# Substitutions at the interface of a nanobody designed against glucosamine 6-phosphate N-acetyltransferase

The starting design is a 120-residue nanobody that sits against a protostome glucosamine 6-phosphate N-acetyltransferase, using both its CDR loops and its framework. All structures and outcomes described here are computed, and none has been checked by experiment.

Target sequence: MNGIDEKPLFNPELLRQIDWSVRKSSFKDGISPENPGKNLQLRPLMMDDYDQGFLNLLGQLTSVGEVTAAAFQKRFLAMKHCPNTYYVVVLEDTNKQQVIGSATLVIEQKFIHSTGCRGRIEDVVVSEDYRGQQLGKLLVETLTLLGKEVGCYKMSLECKEDNVRFYKCFGYTPDGQYFMVQRFSD

Starting nanobody: DVQLVESGGGLVQAGGSLGLSCAASGTDSSINRMGWYRQAPGKQREMVATSRPNGHIRYADSAKGRFTISRDNAKNTVYLQMNSLKPEDTAVYYCNYFSYAGGKQIGSYWGQGTQVTVSS

This is the structural model for those sequences.
């Protein structure tokens, strides 16, 4: 391994190439992926984010468990080595150097739709201390537009009833299908 | 508990240079980030430059090209060379030591600060 393993999870230029003008939601104060707010940076996940509170942030969303630096690195490299599949973005408070927001886009390659692909948004979280600043909205719109840019024929996600209105502002609608779950315990 | 000893502040004319130094003691073997923040009157404390033991360095936009941070890992000491100083660089400069274990923050420690004054 060389210094490339200390690089972002995916090429940051993909975020800069997003056509922000076709967004469906509105933002005040000129908020955009390139200007997310004072002392904020939207960027791909980086290896150093292990030490910038990334896992603590995810703990505000769901159970994380104990994750060692080695386990984090192994998962990071596994995702990085899947071409065009995992796009984990973070919002960093560059003054505190803490990750305070994150969302994930997973690209699913298909044989249907003329060997098309679709995108799924997962793990949307903004730190409690940073809510009310349009940051969750920024994360979801950014990844929705990234999915469009990489050629997905549709984007999907799962959410609780009280979040349906939030996702409608990006053009998502309830599809009338059931999300079926089987949980495995060890 | 981590203790930080800062030195190197003072008065300098615009265009001049100053070097700051900060040594950390009472540290453990956990991963840490050391660096410099500054606070001008009536403003929030802002990051100037930080360094990690693995050599990763961050600069504020206002510092890029003029300031250089360096680090001696063996001594847990961080240095800030400030060149081409401007009156807007006038502030109290604070050393920060931010430590982690298991991916969690376990401590954030600050020095008492050193005044840097840049006269026009």
């Amino acid at each position: 391994m060389n210094g490339i393993d200390e690089k972002p999870l995916f090429n940051p230029e993909l975020l800069r190439q997003i056509d922000w003008s076709v967004r469906k939601s509105s933002f005040k104060d000129g908020i955009s992926p390139e200007n997310p707010g004072k002392n904020l940076q939207l960027r791909p996940l980086m290896m150093d984010d292990y030490d910038q509170g990334f896992l603590n942030l995810l703990g505000q969303l769901t159970s994380v468990g104990e994750v060692t630096a080695a386990a984090f690195q192994k998962r990071f490299l596994a995702m990085k080595h899947c071409p065009n599949t995992y796009y984990v973005v973070v919002l960093e408070d560059t003054n505190k150097q803490q990750v305070i927001g994150s969302a994930t886009l997973v690209i699913e390659q298909k044989f249907i739709h003329s060997t098309g692909c679709r995108g799924r948004i997962e793990d949307v979280v903004v730190s409690e201390d940073y809510r009310g600043q349009q940051l969750g909205k920024l994360l979801v719109e950014t990844l929705t537009l990234l999915g469009k840019e990489v050629g997905c024929y549709k984007m999907s996600l799962e959410c609780k009833e009280d979040n349906v209105r939030f996702y409608k502002c990006f053009g998502y609608t309830p599809d009338g299908q059931y999300f079926m779950v089987q949980r495995f315990s060890d | 508990d981590v203790q930080l000893v800062e030195s190197g502040g003072g008065l300098v004319q615009a265009g001049g240079s100053l070097g700051l130094s900060c040594a950390a003691s009472g540290t453990d073997s956990s991963i840490n980030r050391m660096g410099w923040y500054r606070q001008a009157p009536g403003k929030q404390r802002e990051m100037v430059a930080t360094s990690r033991p693995n050599g990763h360095i961050r600069y504020a936009d206002s510092a890029k090209g003029r300031f250089t941070i360096s680090r001696d890992n063996a001594k847990n000491t961080v240095y800030l060379q400030m060149n081409s100083l401007k009156p807007e660089d006038t502030a109290v400069y604070y050393c920060n030591y931010f430590s982690y274990a298991g991916g969690k923050q376990i401590g954030s420690y600050w020095g008492q600060g050193t005044q840097v004054t840049v006269s026009s």

Numbering runs sequentially along each chain and follows no antibody scheme. On one side of the site, binder R52, N54 and H56 of CDR2 converge on target D48, while Y100 and G103 of CDR3 meet target D51 and Y50. On the other, binder R33 and T50 lie against target Q97, binder R58 pairs with target E92, and framework residues Y37, R45 and M47 hydrogen-bond to target N95. Each mutant is built from, and compared with, the best design so far, called the working design.

## 1. G102L and K104Q

According to the prediction, the G102L and K104Q double mutant binds the target far worse than the starting design. Both CDR3 positions begin at the rim of the interface, with G102 grazing target Y50 and V67 and K104 grazing target N56. The mutant cannot be placed reliably on the target, and the effects of its substitutions cannot be separated here.

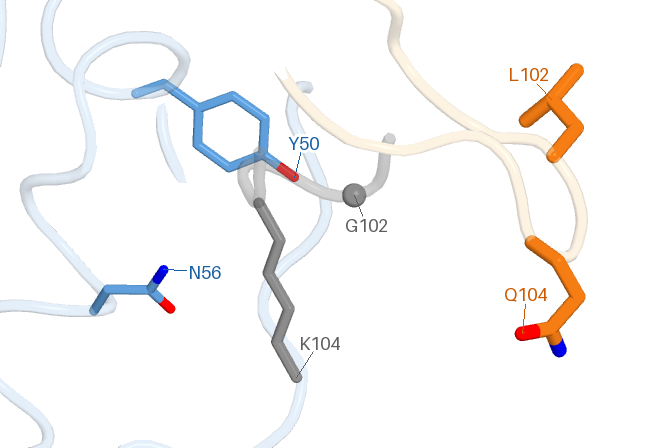
G102L and K104Q laid onto the earlier pose, with old side chains in gray, new ones in orange, and target Y50 and N56 in blue. Each close-up shows one of several predicted models, with close polar atoms joined by dashes; the discussion ignores those that don't recur across predictions.

## 2. H56S

Engineered into the working design, H56S roughly preserves predicted binding. The CDR2 histidine rests against target E6 and D48 and hydrogen-bonds to both, whereas the shorter serine only just reaches D48. The salt bridge from binder R52 to D48 also disappears. These losses do not explain the level outcome, and with no gain the substitution is not kept.

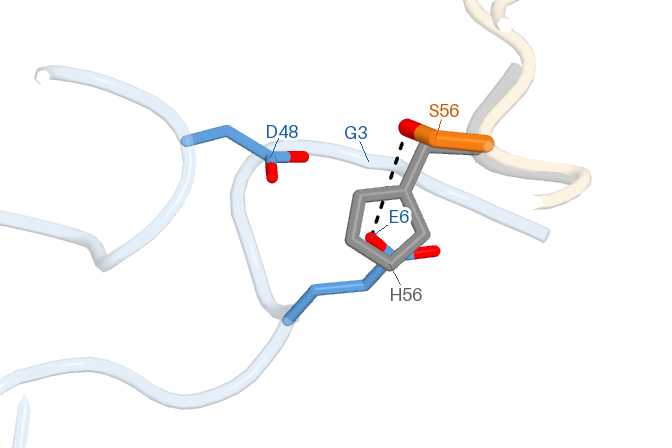
H56S with target G3, E6 and D48.

## 3. R58Q

R58Q is of interest because it severely impairs predicted binding. In CDR2, the arginine forms a salt bridge with target E92 and lies against target Q97. Glutamine is shorter and neutral, so loss of the charge pair is a likely reason why the mutant finds no dependable pose.

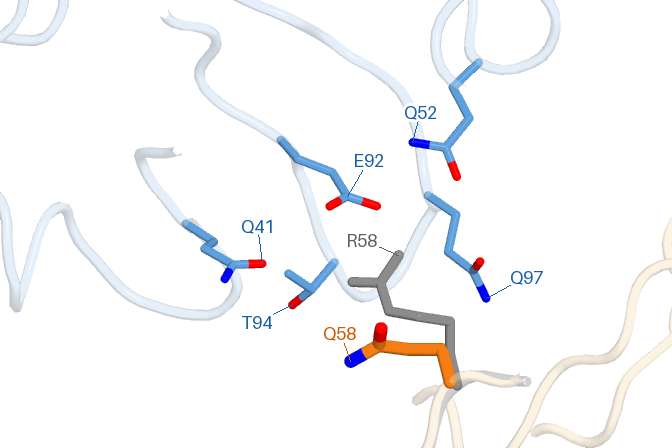
R58Q superimposed on the earlier pose, with target E92, T94 and Q97.

## 4. G102W

The result for G102W is that modelled binding deteriorates sharply. A glycine that only brushes target Y50 and V67 gives way to the largest side chain, and the placement of the nanobody becomes uncertain. The indole may crowd the rim or distort CDR3.

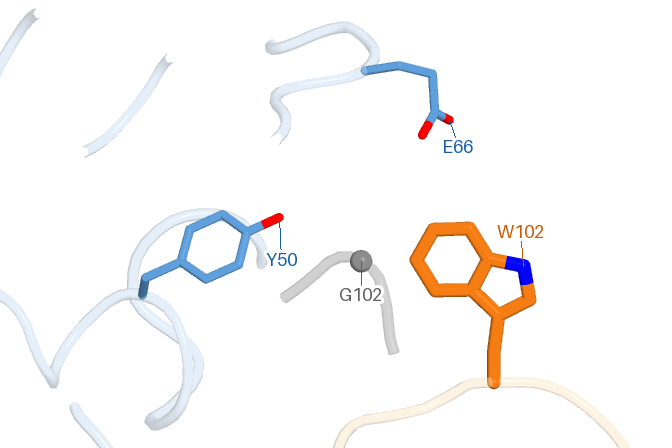
G102W laid onto the earlier pose, with target Y50 and E66.

## 5. R52H and N54V

Set against the working design, the R52H and N54V mutant is expected to bind far more weakly. Binder R52 forms a salt bridge with target D48 and a hydrogen bond with target Q52, while binder N54 hydrogen-bonds to D48. Histidine is shorter than arginine and mostly neutral, and the valine side chain cannot hydrogen-bond. Either change could account for the lack of a convincing pose.

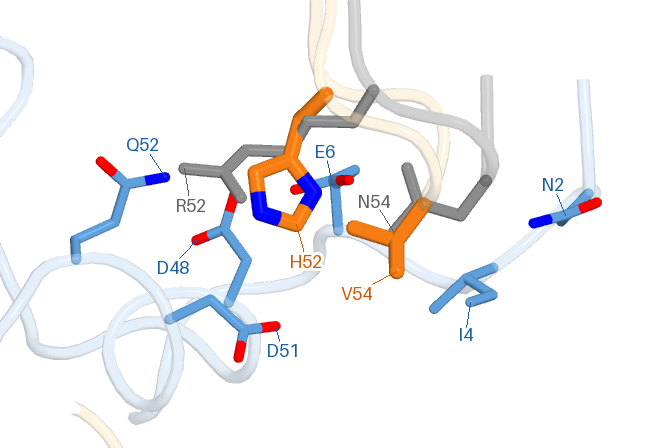
R52H and N54V with target residues including D48, D51 and Q52.

## 6. K104T

The prediction has K104T binding far worse than the working design. The lysine makes only glancing contact with target N56, yet the threonine mutant has no reliable placement, so the contacts do not explain the result. The lost positive charge or the effect of a β-branched residue on CDR3 may be responsible.

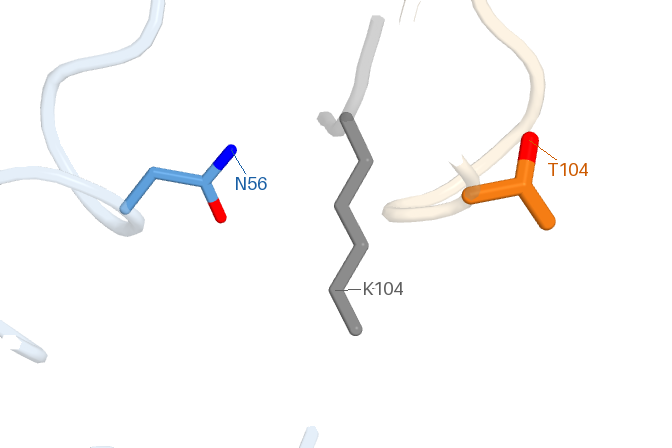
K104T superimposed on the earlier pose, with target N56.

## 7. R58H

Introduced into the working design, R58H greatly loosens computed binding. No trustworthy pose remains once the arginine that spans target E92 and Q97 is gone. Like glutamine, histidine is polar but lacks the reach and steady charge of arginine, which suggests that polarity alone is insufficient here.

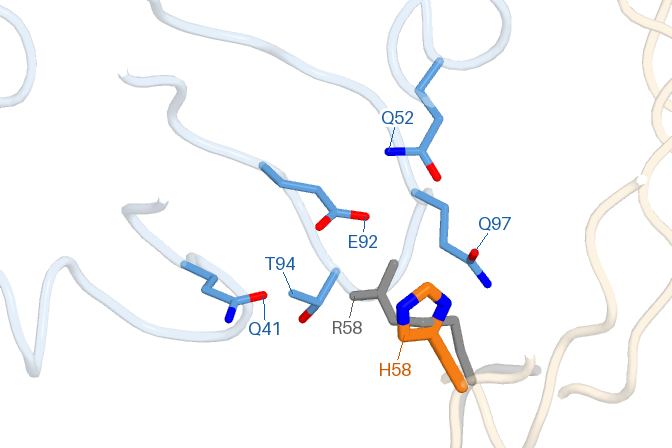
R58H laid onto the earlier pose, with target E92, T94 and Q97.

## 8. R58Y

R58Y merits attention because it impairs predicted binding, though less severely than the preceding substitutions at this position. Tyrosine also cannot form the salt bridge with target E92. Its broad ring might replace some of the packing against target Q97, but the pose is too uncertain to show this.

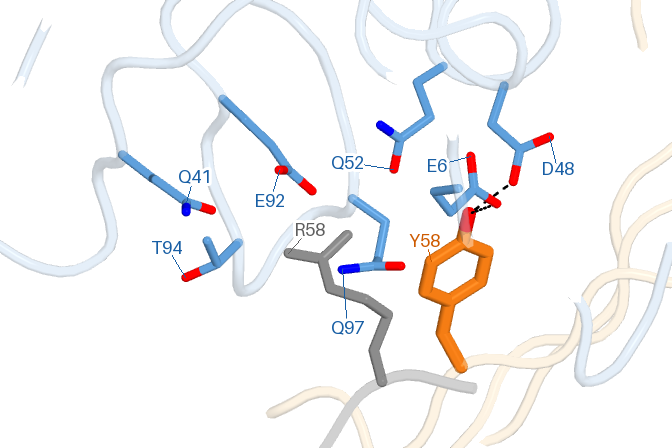
R58Y with target residues including E92, T94 and Q97.

## 9. T50M

For T50M, the finding is that predicted binding falls steeply. The CDR2 threonine sits against target Q97 and hydrogen-bonds to it, whereas the mutant has no well-defined pose. Methionine removes the hydroxyl and adds length, and either could disturb a close polar contact. The starting design remains the working design.

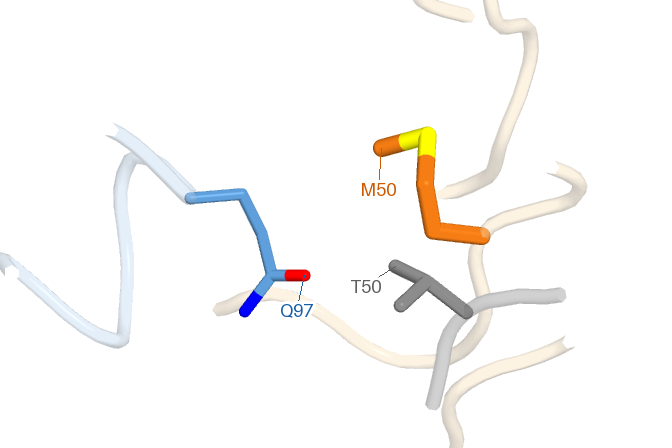
T50M with target Q97.

## 10. P53T

Compared with the working design, the P53T mutant is predicted to bind more tightly. Neither proline nor threonine makes a steady target contact from this CDR2 position. Elsewhere, binder N32 gains packing and a hydrogen bond with target D51, and binder R52 settles against target Q52, while binder Y100 loses its hydrogen bond to the D51 backbone.

The benefit appears indirect, perhaps because removing the proline ring lets CDR2 and its neighbours adjust. P53T is carried forward.

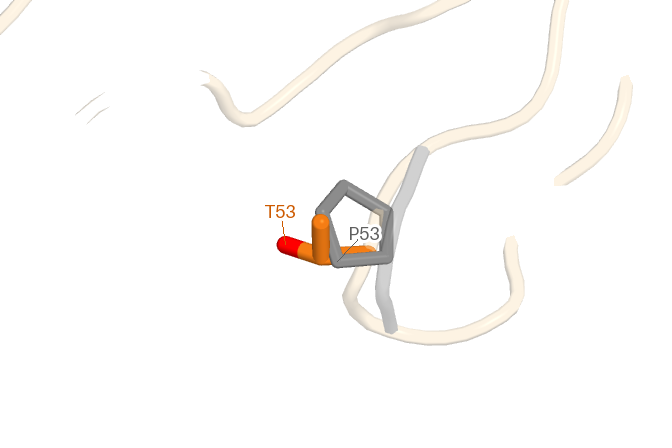
P53T, with no target residue near enough to be drawn.

## 11. R52M

In the prediction, R52M binds far worse than the new working design. The arginine pairs with target D48, and it both hydrogen-bonds to and rests on target Q52. Methionine offers a long, flexible chain without the charge or hydrogen-bond donors, and no secure pose results. The guanidinium group therefore seems to be what this acidic patch requires.

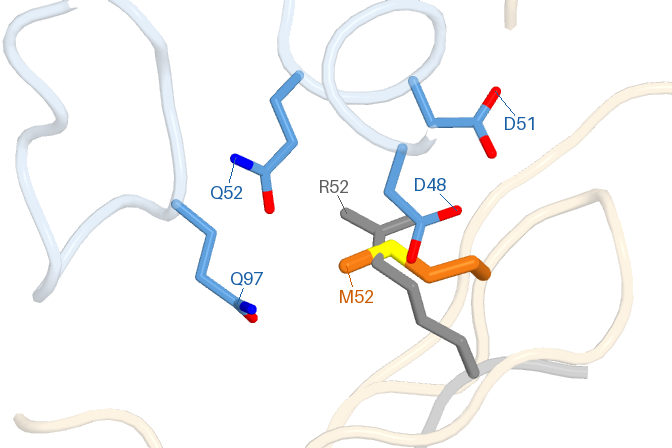
R52M with target D48, D51, Q52 and Q97.

## 12. G102L and G103S

Built into the working design, G102L and G103S together loosen modelled binding greatly. The glycines only skim the target, G102 at Y50 and V67, and G103 at Y50, L55 and N56. The mutant cannot be positioned with confidence. Leucine may be too bulky, or the turn may need glycine at 103, but neither substitution is isolated.

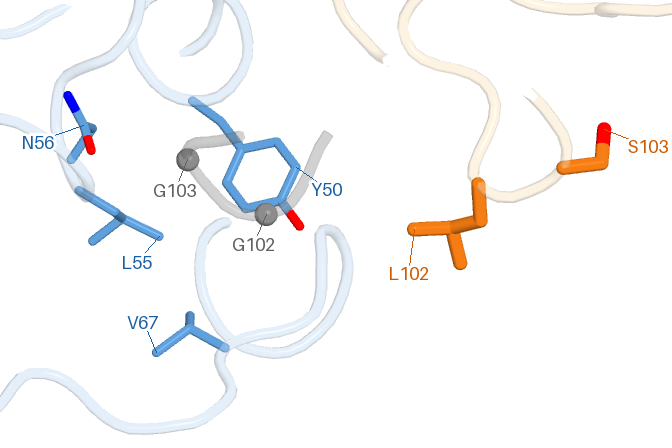
G102L and G103S laid onto the earlier pose, with target Y50, L55, N56 and V67.

## 13. R33N

R33N is notable because it strongly impairs computed binding. In the working design, this CDR1 arginine hydrogen-bonds to the backbone of target K96 and lies along target Q97. Asparagine is probably too short to do the same, and the mutant lacks a dependable pose.

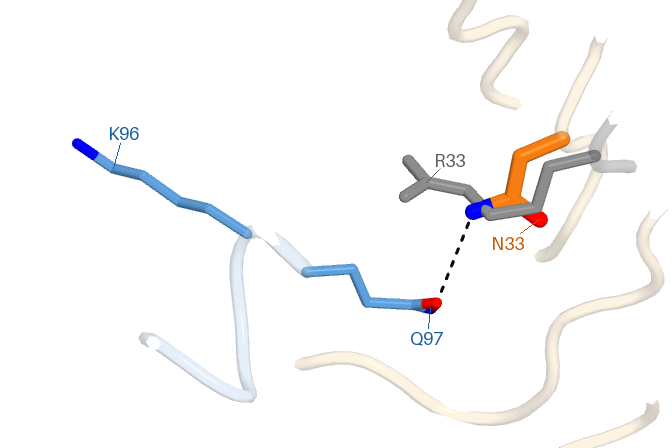
R33N with target K96 and Q97.

## 14. R33Y and T50V

The outcome for R33Y with T50V is that predicted binding deteriorates. Tyrosine hydrogen-bonds to target Q52 in place of the arginine's contacts with target K96 and Q97. Valine resembles threonine in shape but has no hydroxyl, and it scarcely meets Q97.

The nanobody also shifts. Binder N54 gains a hydrogen bond to target D5, and binder N32 loses its hold on target D51. Binder R58 gives up a salt bridge that it makes with target E6 in the working design, coming to rest on target T94 and hydrogen-bonding to Q97. The new contacts apparently do not repay the losses, and neither substitution is kept.

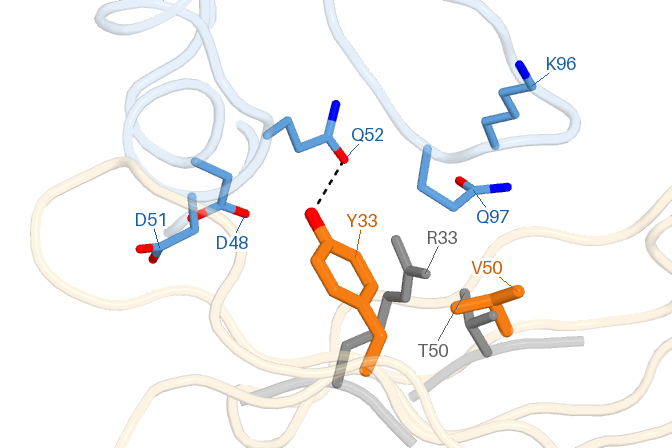
R33Y and T50V with target residues including Q52, K96 and Q97.

## 15. I31R and Y100F

Relative to the working design, the I31R and Y100F mutant is expected to bind more tightly. In CDR1, I31 has no steady target contact, whereas R31 forms a salt bridge with target D51. F100 lies against target D51, Q52 and G53 as the tyrosine does, so that packing needs no hydroxyl. Binder N32 releases D51, binder Y37 gains packing against target N95, and binder K104 pairs with target E66.

Better charge pairing with the acidic surface is a plausible cause, although neither substitution can be credited alone. Both are carried forward.

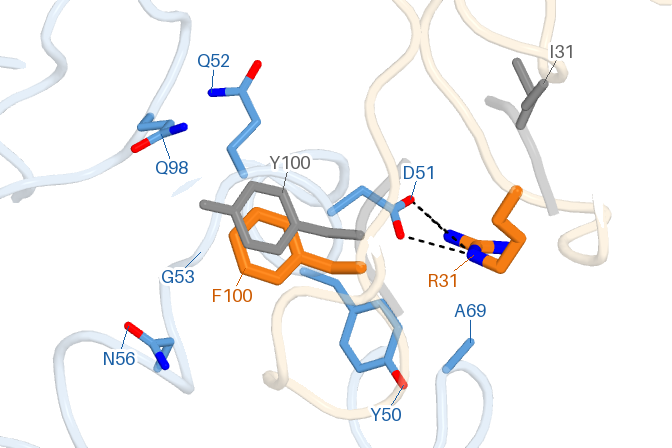
I31R and Y100F with target residues including Y50, D51, Q52 and G53.

## 16. G102N

According to the prediction, G102N binds better than the working design. Before the substitution, the G102 backbone hydrogen-bonds to target Y50. Afterwards, N102 only brushes Y50, and the bond passes to the backbone of binder G103. Binder R33 loses hydrogen bonds to the backbone of target K96 and Q97, and binder F100 no longer rests on target Q52.

These contacts do not readily explain the gain. Asparagine tolerates backbone angles often occupied by glycine, so it may support this turn where a large hydrophobic residue does not. G102N is kept.

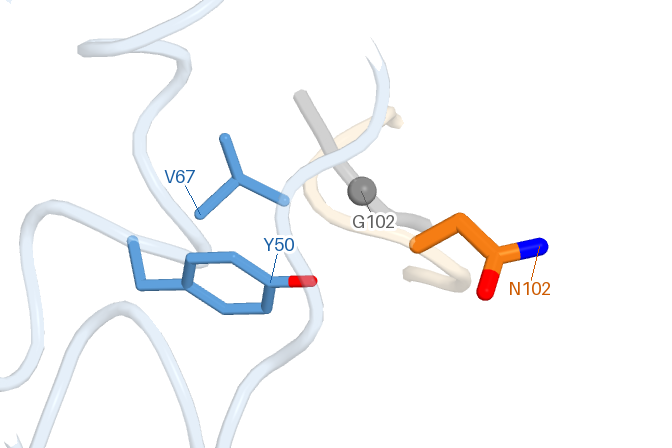
G102N with target Y50 and V67.

## The final design and what the target favors

The best design combines I31R, P53T, Y100F and G102N. It is predicted to bind far better than the starting design, and its interface is modelled with confidence.

Final nanobody: DVQLVESGGGLVQAGGSLGLSCAASGTDSSRNRMGWYRQAPGKQREMVATSRTNGHIRYADSAKGRFTISRDNAKNTVYLQMNSLKPEDTAVYYCNYFSFANGKQIGSYWGQGTQVTVSS

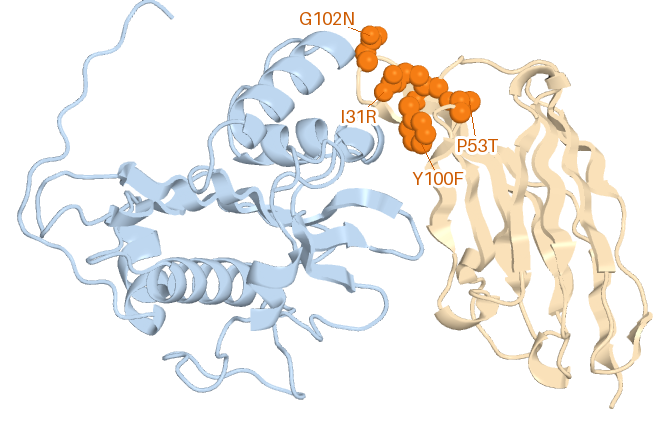
The final complex, with the target in pale blue, the binder in pale orange, and side chains that differ from the start as orange spheres.

The predictions favor long, positively charged side chains opposite the target's carboxylates: binder R52 at target D48, binder R58 at target E92 and, on the evidence of a double mutant, binder R31 at target D51. They also favor keeping binder R33 and the small, hydroxyl-bearing T50 against target Q97. The framework bonds to target N95 and the bond from binder N54 to target D48 persist, though they are not tested separately. Binder position 53 does better with threonine than proline, and position 56 tolerates serine.

In CDR3, the favored arrangement has an aromatic ring at 100 against target D51, asparagine at 102, glycine at 103 beside target Y50, and lysine at 104. The predictions argue against large hydrophobic residues at binder positions 50 and 102, threonine at 104, and neutral replacements for the arginines at 33, 52 and 58.